# A nanobody against a tetratricopeptide repeat protein

The target is a tetratricopeptide repeat protein from Actinomycetes: MPLLKKVLTDRVRLLGDEHPDTLTSRANLAAAYWQAGRTNDAIPLLKKVLTDRVRLLGDEHPNTLTSRANLAAAYWQAGRTNDAITLLKKVLTDRVRLLGDEHPDTVAAARVLGVWRAAA

The starting binder is a nanobody (VHH): QVQLVESGGGSVQAGGSLRLSCAASGYTISDHNMAWFRQAPGKGDERVAVIYSLSGSTNYADSVKGRFTISQDNAKNTVYLQMNSLKPEDTALYYCASWRMSGSNVFYVNWGQGTQVTVSS

This is the structural model for those sequences.
Amino acid sequence: MPLLKKVLTDRVRLLGDEHPDTLTSRANLAAAYWQAGRTNDAIPLLKKVLTDRVRLLGDEHPNTLTSRANLAAAYWQAGRTNDAITLLKKVLTDRVRLLGDEHPDTVAAARVLGVWRAAA
Amino acid sequence: QVQLVESGGGSVQAGGSLRLSCAASGYTISDHNMAWFRQAPGKGDERVAVIYSLSGSTNYADSVKGRFTISQDNAKNTVYLQMNSLKPEDTALYYCASWRMSGSNVFYVNWGQGTQVTVSS
Repeated sequence: MPLLKKVLTDRVRLLGDEHPDTLTSRANLAAAYWQAGRTNDAIPLLKKVLTDRVRLLGDEHPNTLTSRANLAAAYWQAGRTNDAITLLKKVLTDRVRLLGDEHPDTVAAARVLGVWRAAA
Repeated sequence: QVQLVESGGGSVQAGGSLRLSCAASGYTISDHNMAWFRQAPGKGDERVAVIYSLSGSTNYADSVKGRFTISQDNAKNTVYLQMNSLKPEDTALYYCASWRMSGSNVFYVNWGQGTQVTVSS
């Protein structure tokens, strides 16, 4: 965790808040918070990454779809199941259209969505 | 090939204890958040306990706090649920789940089939 925070801090200073490498560092720190169970620390970082990637790359860019799926996973871990399902449904719809039903990323999203709906 | 298998369920009288095991194969659980869920008759699923992979911290449903303990043995690739002071309302199918965010930030979930716990008065 401390190394990921330092990398993010340094990249914001050296490259700027919206540089692609800075966004990647923010996403990596959020994933570490999420894996540590610090969901409330992860969500704001994931929301910012998603917002910036929508603006800079577009709503359907693969990195934007990944960011939306990661935010959905954080909402699910936080117990915000309906918010999580809403986001992941959009990811699945876009991945089916852009990548097809058999693409690994499409299959993964469909599997996760099925599990979340059964648990809801 | 990836599999979670629960064991240790059974029948017990109220006030008793059980220890559930969830053994993983085909992957290493130390990289995954692990949880126990339960499904009581006629009710939706409840997340009972969770252990987070990176911190080792735990969280519990209010209904089981102080009575249940989740733990993990990475050498045996197994997560446990120690259930003490069992009540009839703890009767349920108990199952484990694992999940992680991969290096490509793709979310993965695996579920076990479950083991039945029945607590009689």

The site is mostly helical. Nanobody CDR1 and CDR2 gather around target Q35, A36 and Q77. CDR3 covers a largely nonpolar surface formed by target A31, W34, A73, V112 and W116, along with polar N70, while the framework meets target W76 and V115. Residues are numbered sequentially along each chain, without an antibody numbering scheme.

All complexes here are computer models, so the binding outcomes drawn from them are predictions rather than measurements. Each mutant is made from, and compared with, the working design, the best sequence up to that point.

## 1. S53P/S55A

In CDR2, S53 hydrogen-bonds to target Q35 through both backbone and side chain, and S55 bonds to the backbone of target A36. The pair of mutations is predicted to weaken binding. The mutant cannot be placed reliably, but losing both hydroxyls, or constraining the loop with proline, could account for the result.

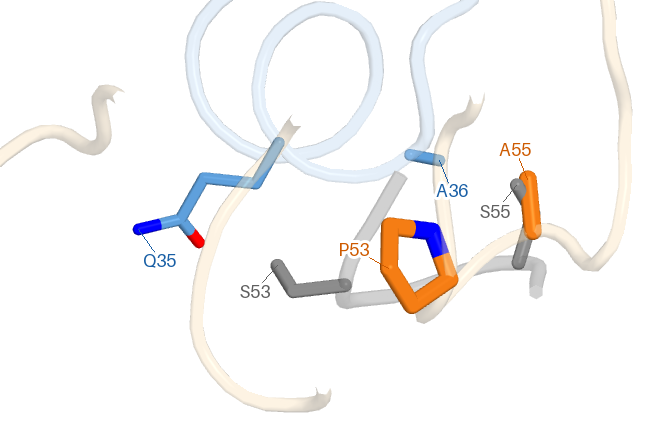
S53P/S55A near target Q35 and A36, with old side chains in gray, new ones in orange and target residues in blue. Only one of the repeated predictions is pictured each time, with dashes for its possible hydrogen bonds; the discussion ignores those that don't recur across predictions.

## 2. H32Y/R100E

H32 in CDR1 grazes target Q35, and R100 in CDR3 lies at the fringe of target W34 and Q35. Predicted affinity decreases. No dependable binding geometry emerges, and the faint original contacts do not explain the loss.

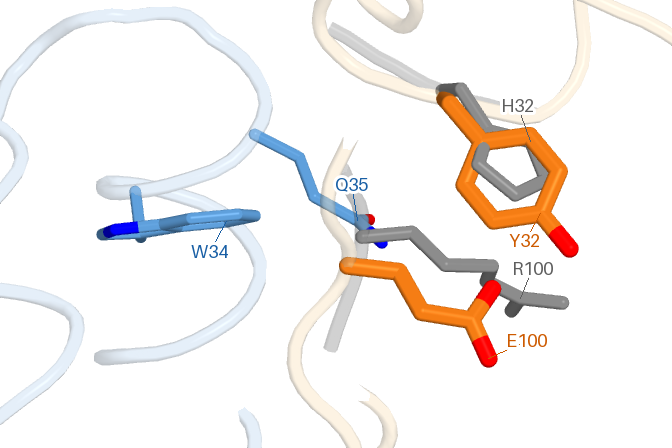
H32Y/R100E beside target W34 and Q35.

## 3. N105E/F107I

In CDR3, N105 rests against target N70, while F107 sits among target W34, A73, V112 and W116. This mutant is expected to be a weaker binder. Its placement is uncertain. Isoleucine may cover the nonpolar patch less well than a ring, although the new charge could also be responsible.

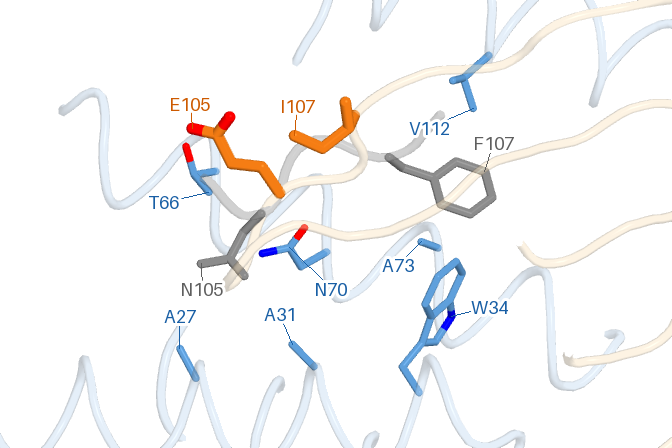
N105E/F107I with target residues including W34, N70, A73 and V112.

## 4. V106S/Y108R

V106 in CDR3 only brushes target N70 and D105, and nearby Y108 has no consistent partner on the target. Predicted affinity increases greatly, and the mutant becomes the working design.

S106 hydrogen-bonds to target R95, while R108 still lacks a steady contact. The binder's S102 backbone gains a bond to target N70, and F107 trades target W34 for A69; binder N33 loses its bond to target Q77. A hydroxyl probably suits this polar edge better than valine, but the contributions of the two mutations cannot be separated.

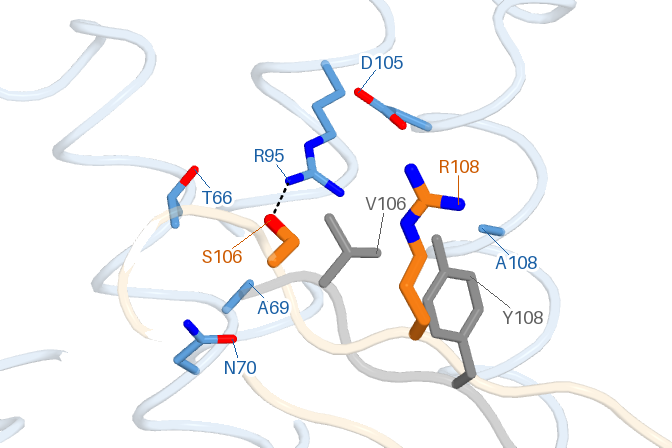
V106S/Y108R with target residues including N70, R95, D105 and A108.

## 5. Y52W/S102W

Y52 in CDR2 lies against target A36, G37 and Q77, and the backbone of S102 in CDR3 bonds to target N70. Introducing both tryptophans is expected to hurt badly. The model finds no trustworthy arrangement, perhaps because one or both large rings crowd the interface.

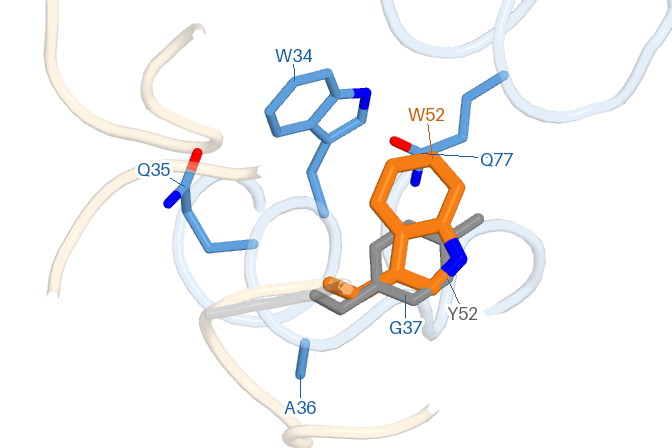
Y52W laid onto the earlier design's pose, near target A36, G37 and Q77.

## 6. W99E

W99 in CDR3 contacts two target tryptophans, W34 and W76. The mutation is predicted to strengthen binding substantially and is carried forward.

E99 keeps the contact with target W34 but not W76, and framework F37 now reaches target V115. No salt bridge appears for the glutamate, so the benefit may come from removing bulk and letting the framework settle against the target.

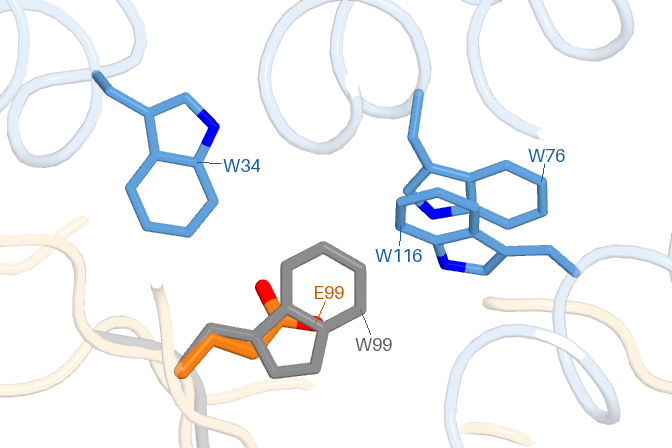
W99E among target W34, W76 and W116.

## 7. E99M

Binder E99, which leans on target W34, is exchanged for uncharged methionine. Predicted affinity is essentially unchanged, and E99 stays. Methionine makes the same contact, suggesting that a flexible chain slimmer than tryptophan matters more here than negative charge.

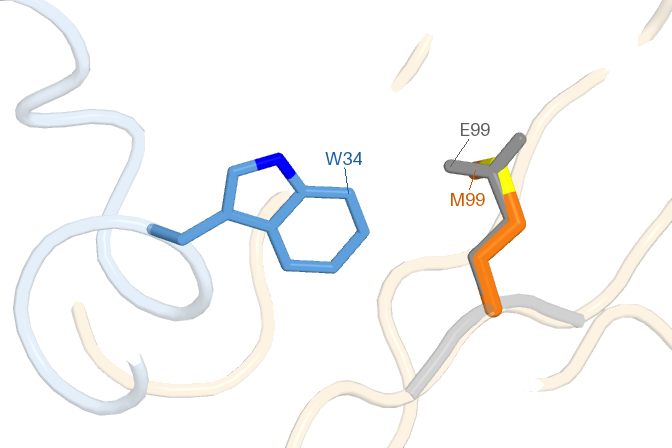
E99M next to target W34.

## 8. Y52I

The ring of binder Y52 spans target A36, G37 and Q77. With isoleucine in its place, predicted affinity decreases.

I52 retains only A36. Despite new contacts from binder N33 and F107, both S53 and L54 lose their backbone bonds to target Q35, and L54 leaves target A32. The tyrosine appears to hold the neighboring CDR2 backbone in position.

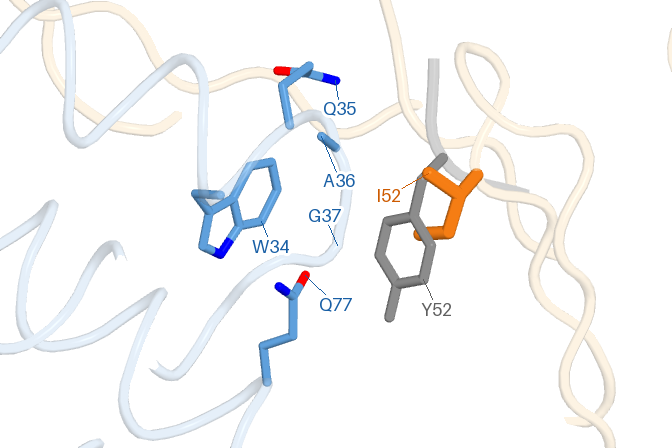
Y52I with target Q35, A36, G37 and Q77.

## 9. E99F/S102I

Binder E99 touches target W34, and S102 makes a backbone bond to target N70. Together, these mutations are expected to hurt.

F99 reaches target W34 and W76, as tryptophan does, and framework F37 loses target V115, consistent with an aromatic ring here holding the framework away. However, the backbone bonds from binder positions 102 and 103 to target N70 and N28 also vanish, so isoleucine may be the cause as well.

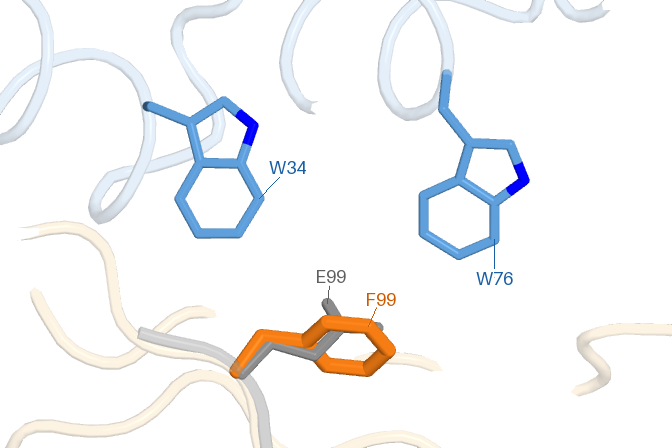
E99F against target W34 and W76.

## 10. L54S/S55I

In CDR2, L54 covers target A32, Q35 and A36 and pairs its backbone with that of Q35, while S55 bonds to the A36 backbone. The mutant is expected to be a weaker binder.

S54 makes only glancing contact, I55 touches A36 without a hydrogen bond, and binder S53 loses its backbone bond to Q35. Nonpolar cover and hydrogen bonding both diminish, and either loss could matter.

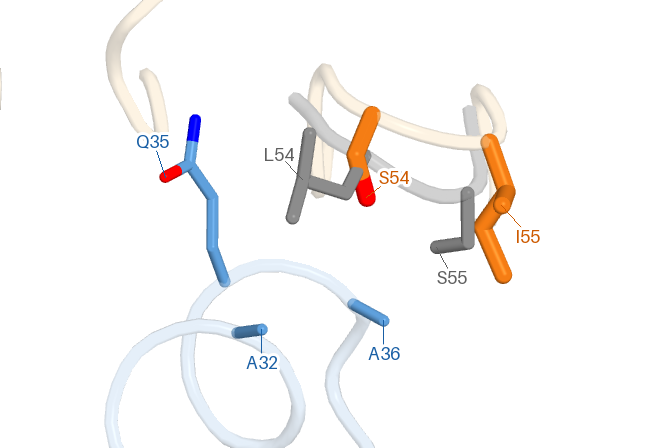
L54S/S55I beside target A32, Q35 and A36.

## 11. M101A

M101 in CDR3 nestles among target A31, W34 and N70, with a backbone bond to Q35. Shortening it to alanine is predicted to weaken binding severely. No reliable complex results, but this single mutation suggests that the side chain is an anchor, filling space that a methyl group cannot.

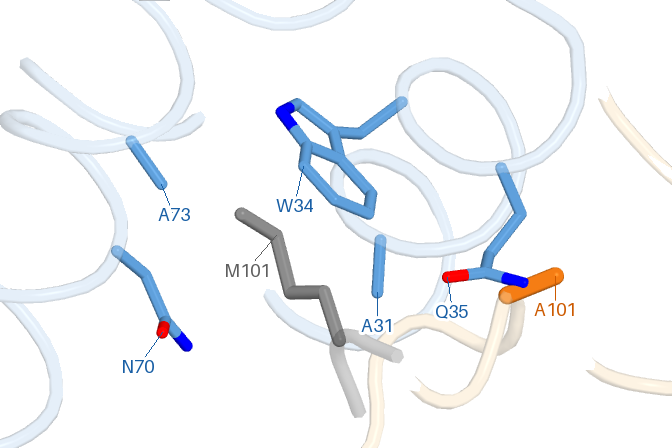
M101A laid onto the earlier design's pose, near target A31, W34, Q35 and N70.

## 12. Y52Q

Glutamine replaces binder Y52, the partner of target A36, G37 and Q77. The mutation is expected to hurt.

Q52 only skims that surface. Binder H32 and N33 gain hydrogen bonds, yet S53 and L54 again lose their backbone bonds to target Q35, and L54 leaves target A32. Polar and aliphatic replacements thus cause the same losses, pointing to the shape of tyrosine as the loop's support.

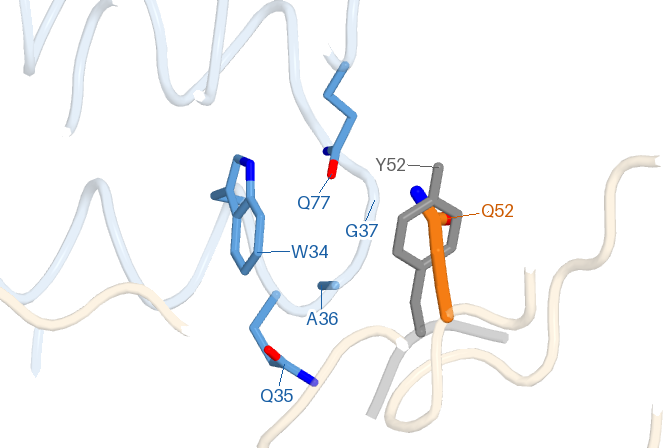
Y52Q with target Q35, A36, G37 and Q77.

## 13. G103L/S106Q

In CDR3, the G103 backbone bonds to target N28, and S106 bonds to target R95. Predicted affinity decreases for this pair.

L103 touches N28 without the bond, while Q106 contacts target T66 and bonds to D105 instead of R95. Binder S102 also loses its bond to target N70. The larger side chains may displace a loop that fits closely with small ones.

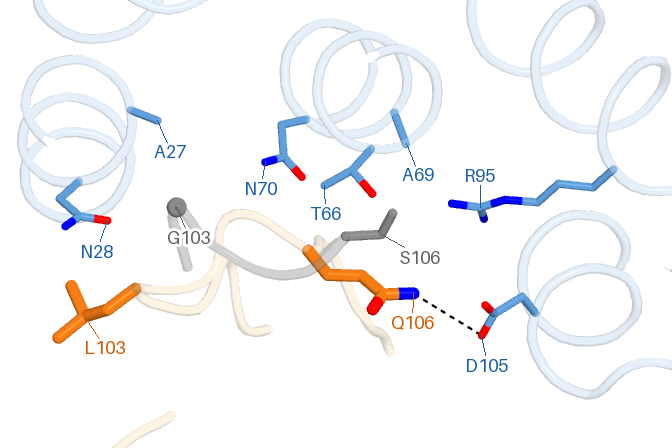
G103L/S106Q with target residues including N28, T66, R95 and D105.

## 14. L54N/G103Y

Binder L54 lies over target A32, Q35 and A36, and G103 makes its backbone bond to target N28. The combination is predicted to weaken binding.

N54 keeps the backbone pairing with Q35 and adds a bond to the A32 backbone. Y103 spreads across target T24, A27 and N28 but gives up the N28 bond. The added contacts apparently fail to repay the loss of leucine's nonpolar surface, glycine's close fit, or both.

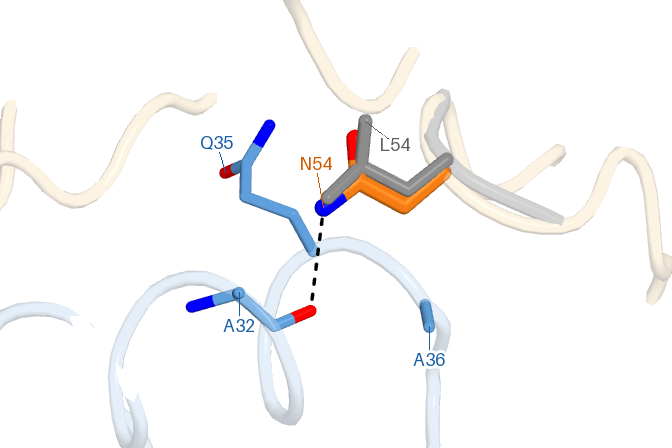
L54N near target A32, Q35 and A36.

## 15. M101F/F107Y

Binder M101 contacts target A31, W34 and N70, while F107 contacts target A69, A73, V112 and W116. Their backbones bond to target Q35 and N70, respectively. The mutant is expected to be a stronger binder and becomes the working design.

F101 loses the Q35 bond but extends its reach to target L46 and A73. Y107 exchanges V112 for W34, and binder N33 regains its bond to target Q77. Fuller occupation of the nonpolar surface is a plausible reason, though neither mutation is tested alone.

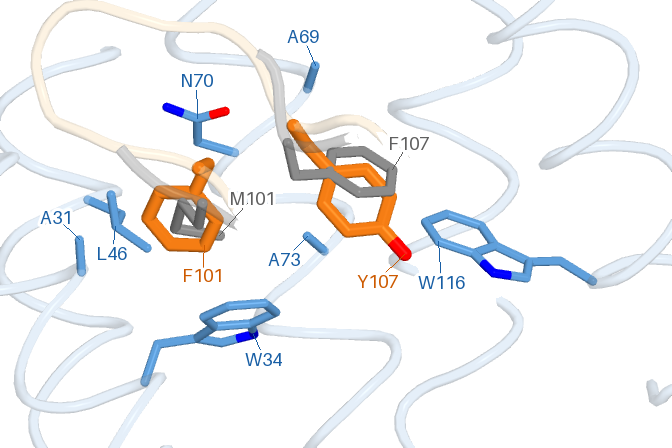
M101F/F107Y among target A31, W34, L46, A73 and W116.

## 16. L54M

Methionine takes the place of binder L54, which rests on target A32, Q35 and A36. The predicted effect is about neutral, so leucine remains. M54 preserves the Q35 backbone bond and the contacts with Q35 and A36. That seems sufficient, although the A32 contact and a bond from binder S53 to Q35 disappear.

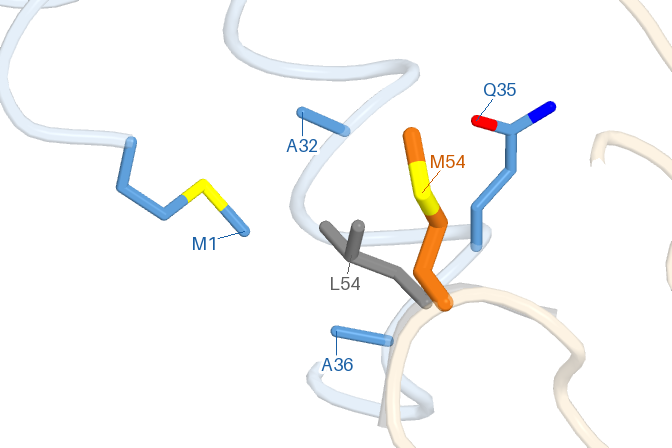
L54M with target M1, A32, Q35 and A36.

## 17. D31N/S106T

D31 in CDR1 bonds through its backbone to target Q35, and S106 in CDR3 touches target T66 and bonds to R95. Predicted affinity holds roughly level, and the working design is retained.

Both replacements reproduce these contacts, although binder S53 loses a bond to Q35. The tolerance probably arises because the bond at position 31 uses the backbone and threonine preserves the hydroxyl at 106.

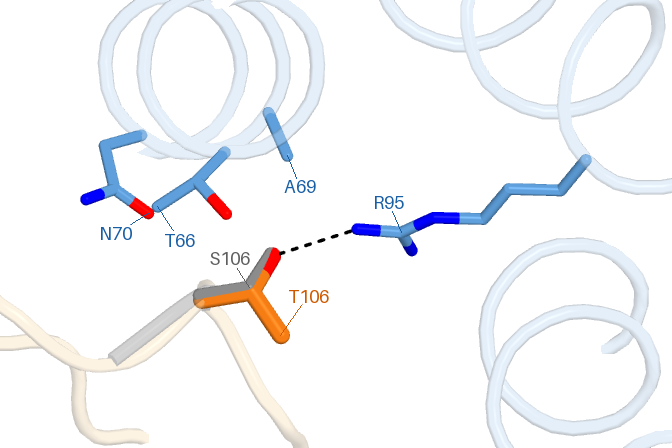
S106T near target T66, A69, N70 and R95.

## 18. F101E

Binder F101 is surrounded by target A31, W34, L46, N70 and A73. With glutamate there, predicted affinity decreases sharply, and phenylalanine is kept. The mutant has no credible modeled placement. Removing the ring and burying a charge in mostly nonpolar surroundings are both likely to be costly.

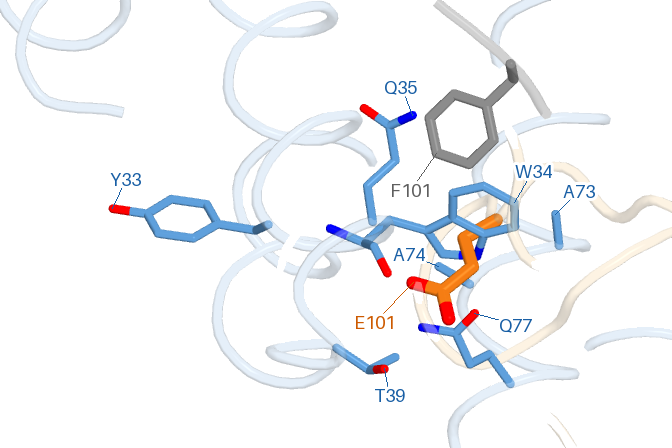
F101E laid onto the earlier design's pose, near target W34, Q35, A73 and Q77.

## The final design

The best design overall is mutant 15, which carries W99E/M101F/V106S/F107Y/Y108R: QVQLVESGGGSVQAGGSLRLSCAASGYTISDHNMAWFRQAPGKGDERVAVIYSLSGSTNYADSVKGRFTISQDNAKNTVYLQMNSLKPEDTALYYCASERFSGSNSYRVNWGQGTQVTVSS

It is expected to be a much stronger binder than the starting nanobody, and its interface is modeled with confidence. In this complex, binder R108 forms a salt bridge with target D105 and touches target A108, contacts not established when the arginine is first introduced.

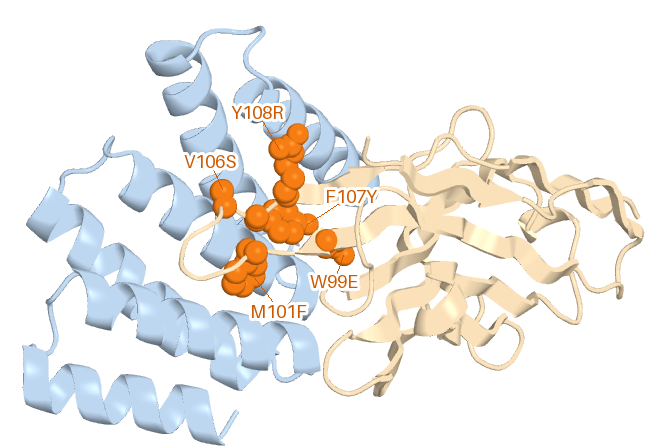
The final complex, with the target in pale blue, the binder in pale orange and side chains that differ from the start as orange spheres.

## What this target wants from a binder

The predictions favor a large nonpolar anchor at binder position 101, against target A31, W34, L46 and A73, and an aromatic ring at 107, with F101 and Y107 the best pairing tried. Alanine or glutamate at 101 is strongly disfavored. Position 99 does better with flexible glutamate or methionine than with tryptophan, despite its aromatic neighbors on the target.

Around target Q35 and A36, the models prefer a CDR2 that keeps its backbone hydrogen bonds, with tyrosine at 52, leucine or methionine at 54, and serines at 53 and 55. In CDR3 they favor small S102 and G103 near target N70 and N28, serine or threonine at 106 for target R95, and arginine at 108 near target D105. The evidence for the serines, glycine, arginine and the ring at 107 comes from paired mutations and is less certain. The predictions argue against adding bulk at the small loop positions, especially where extra side-chain contact comes at the price of a backbone hydrogen bond.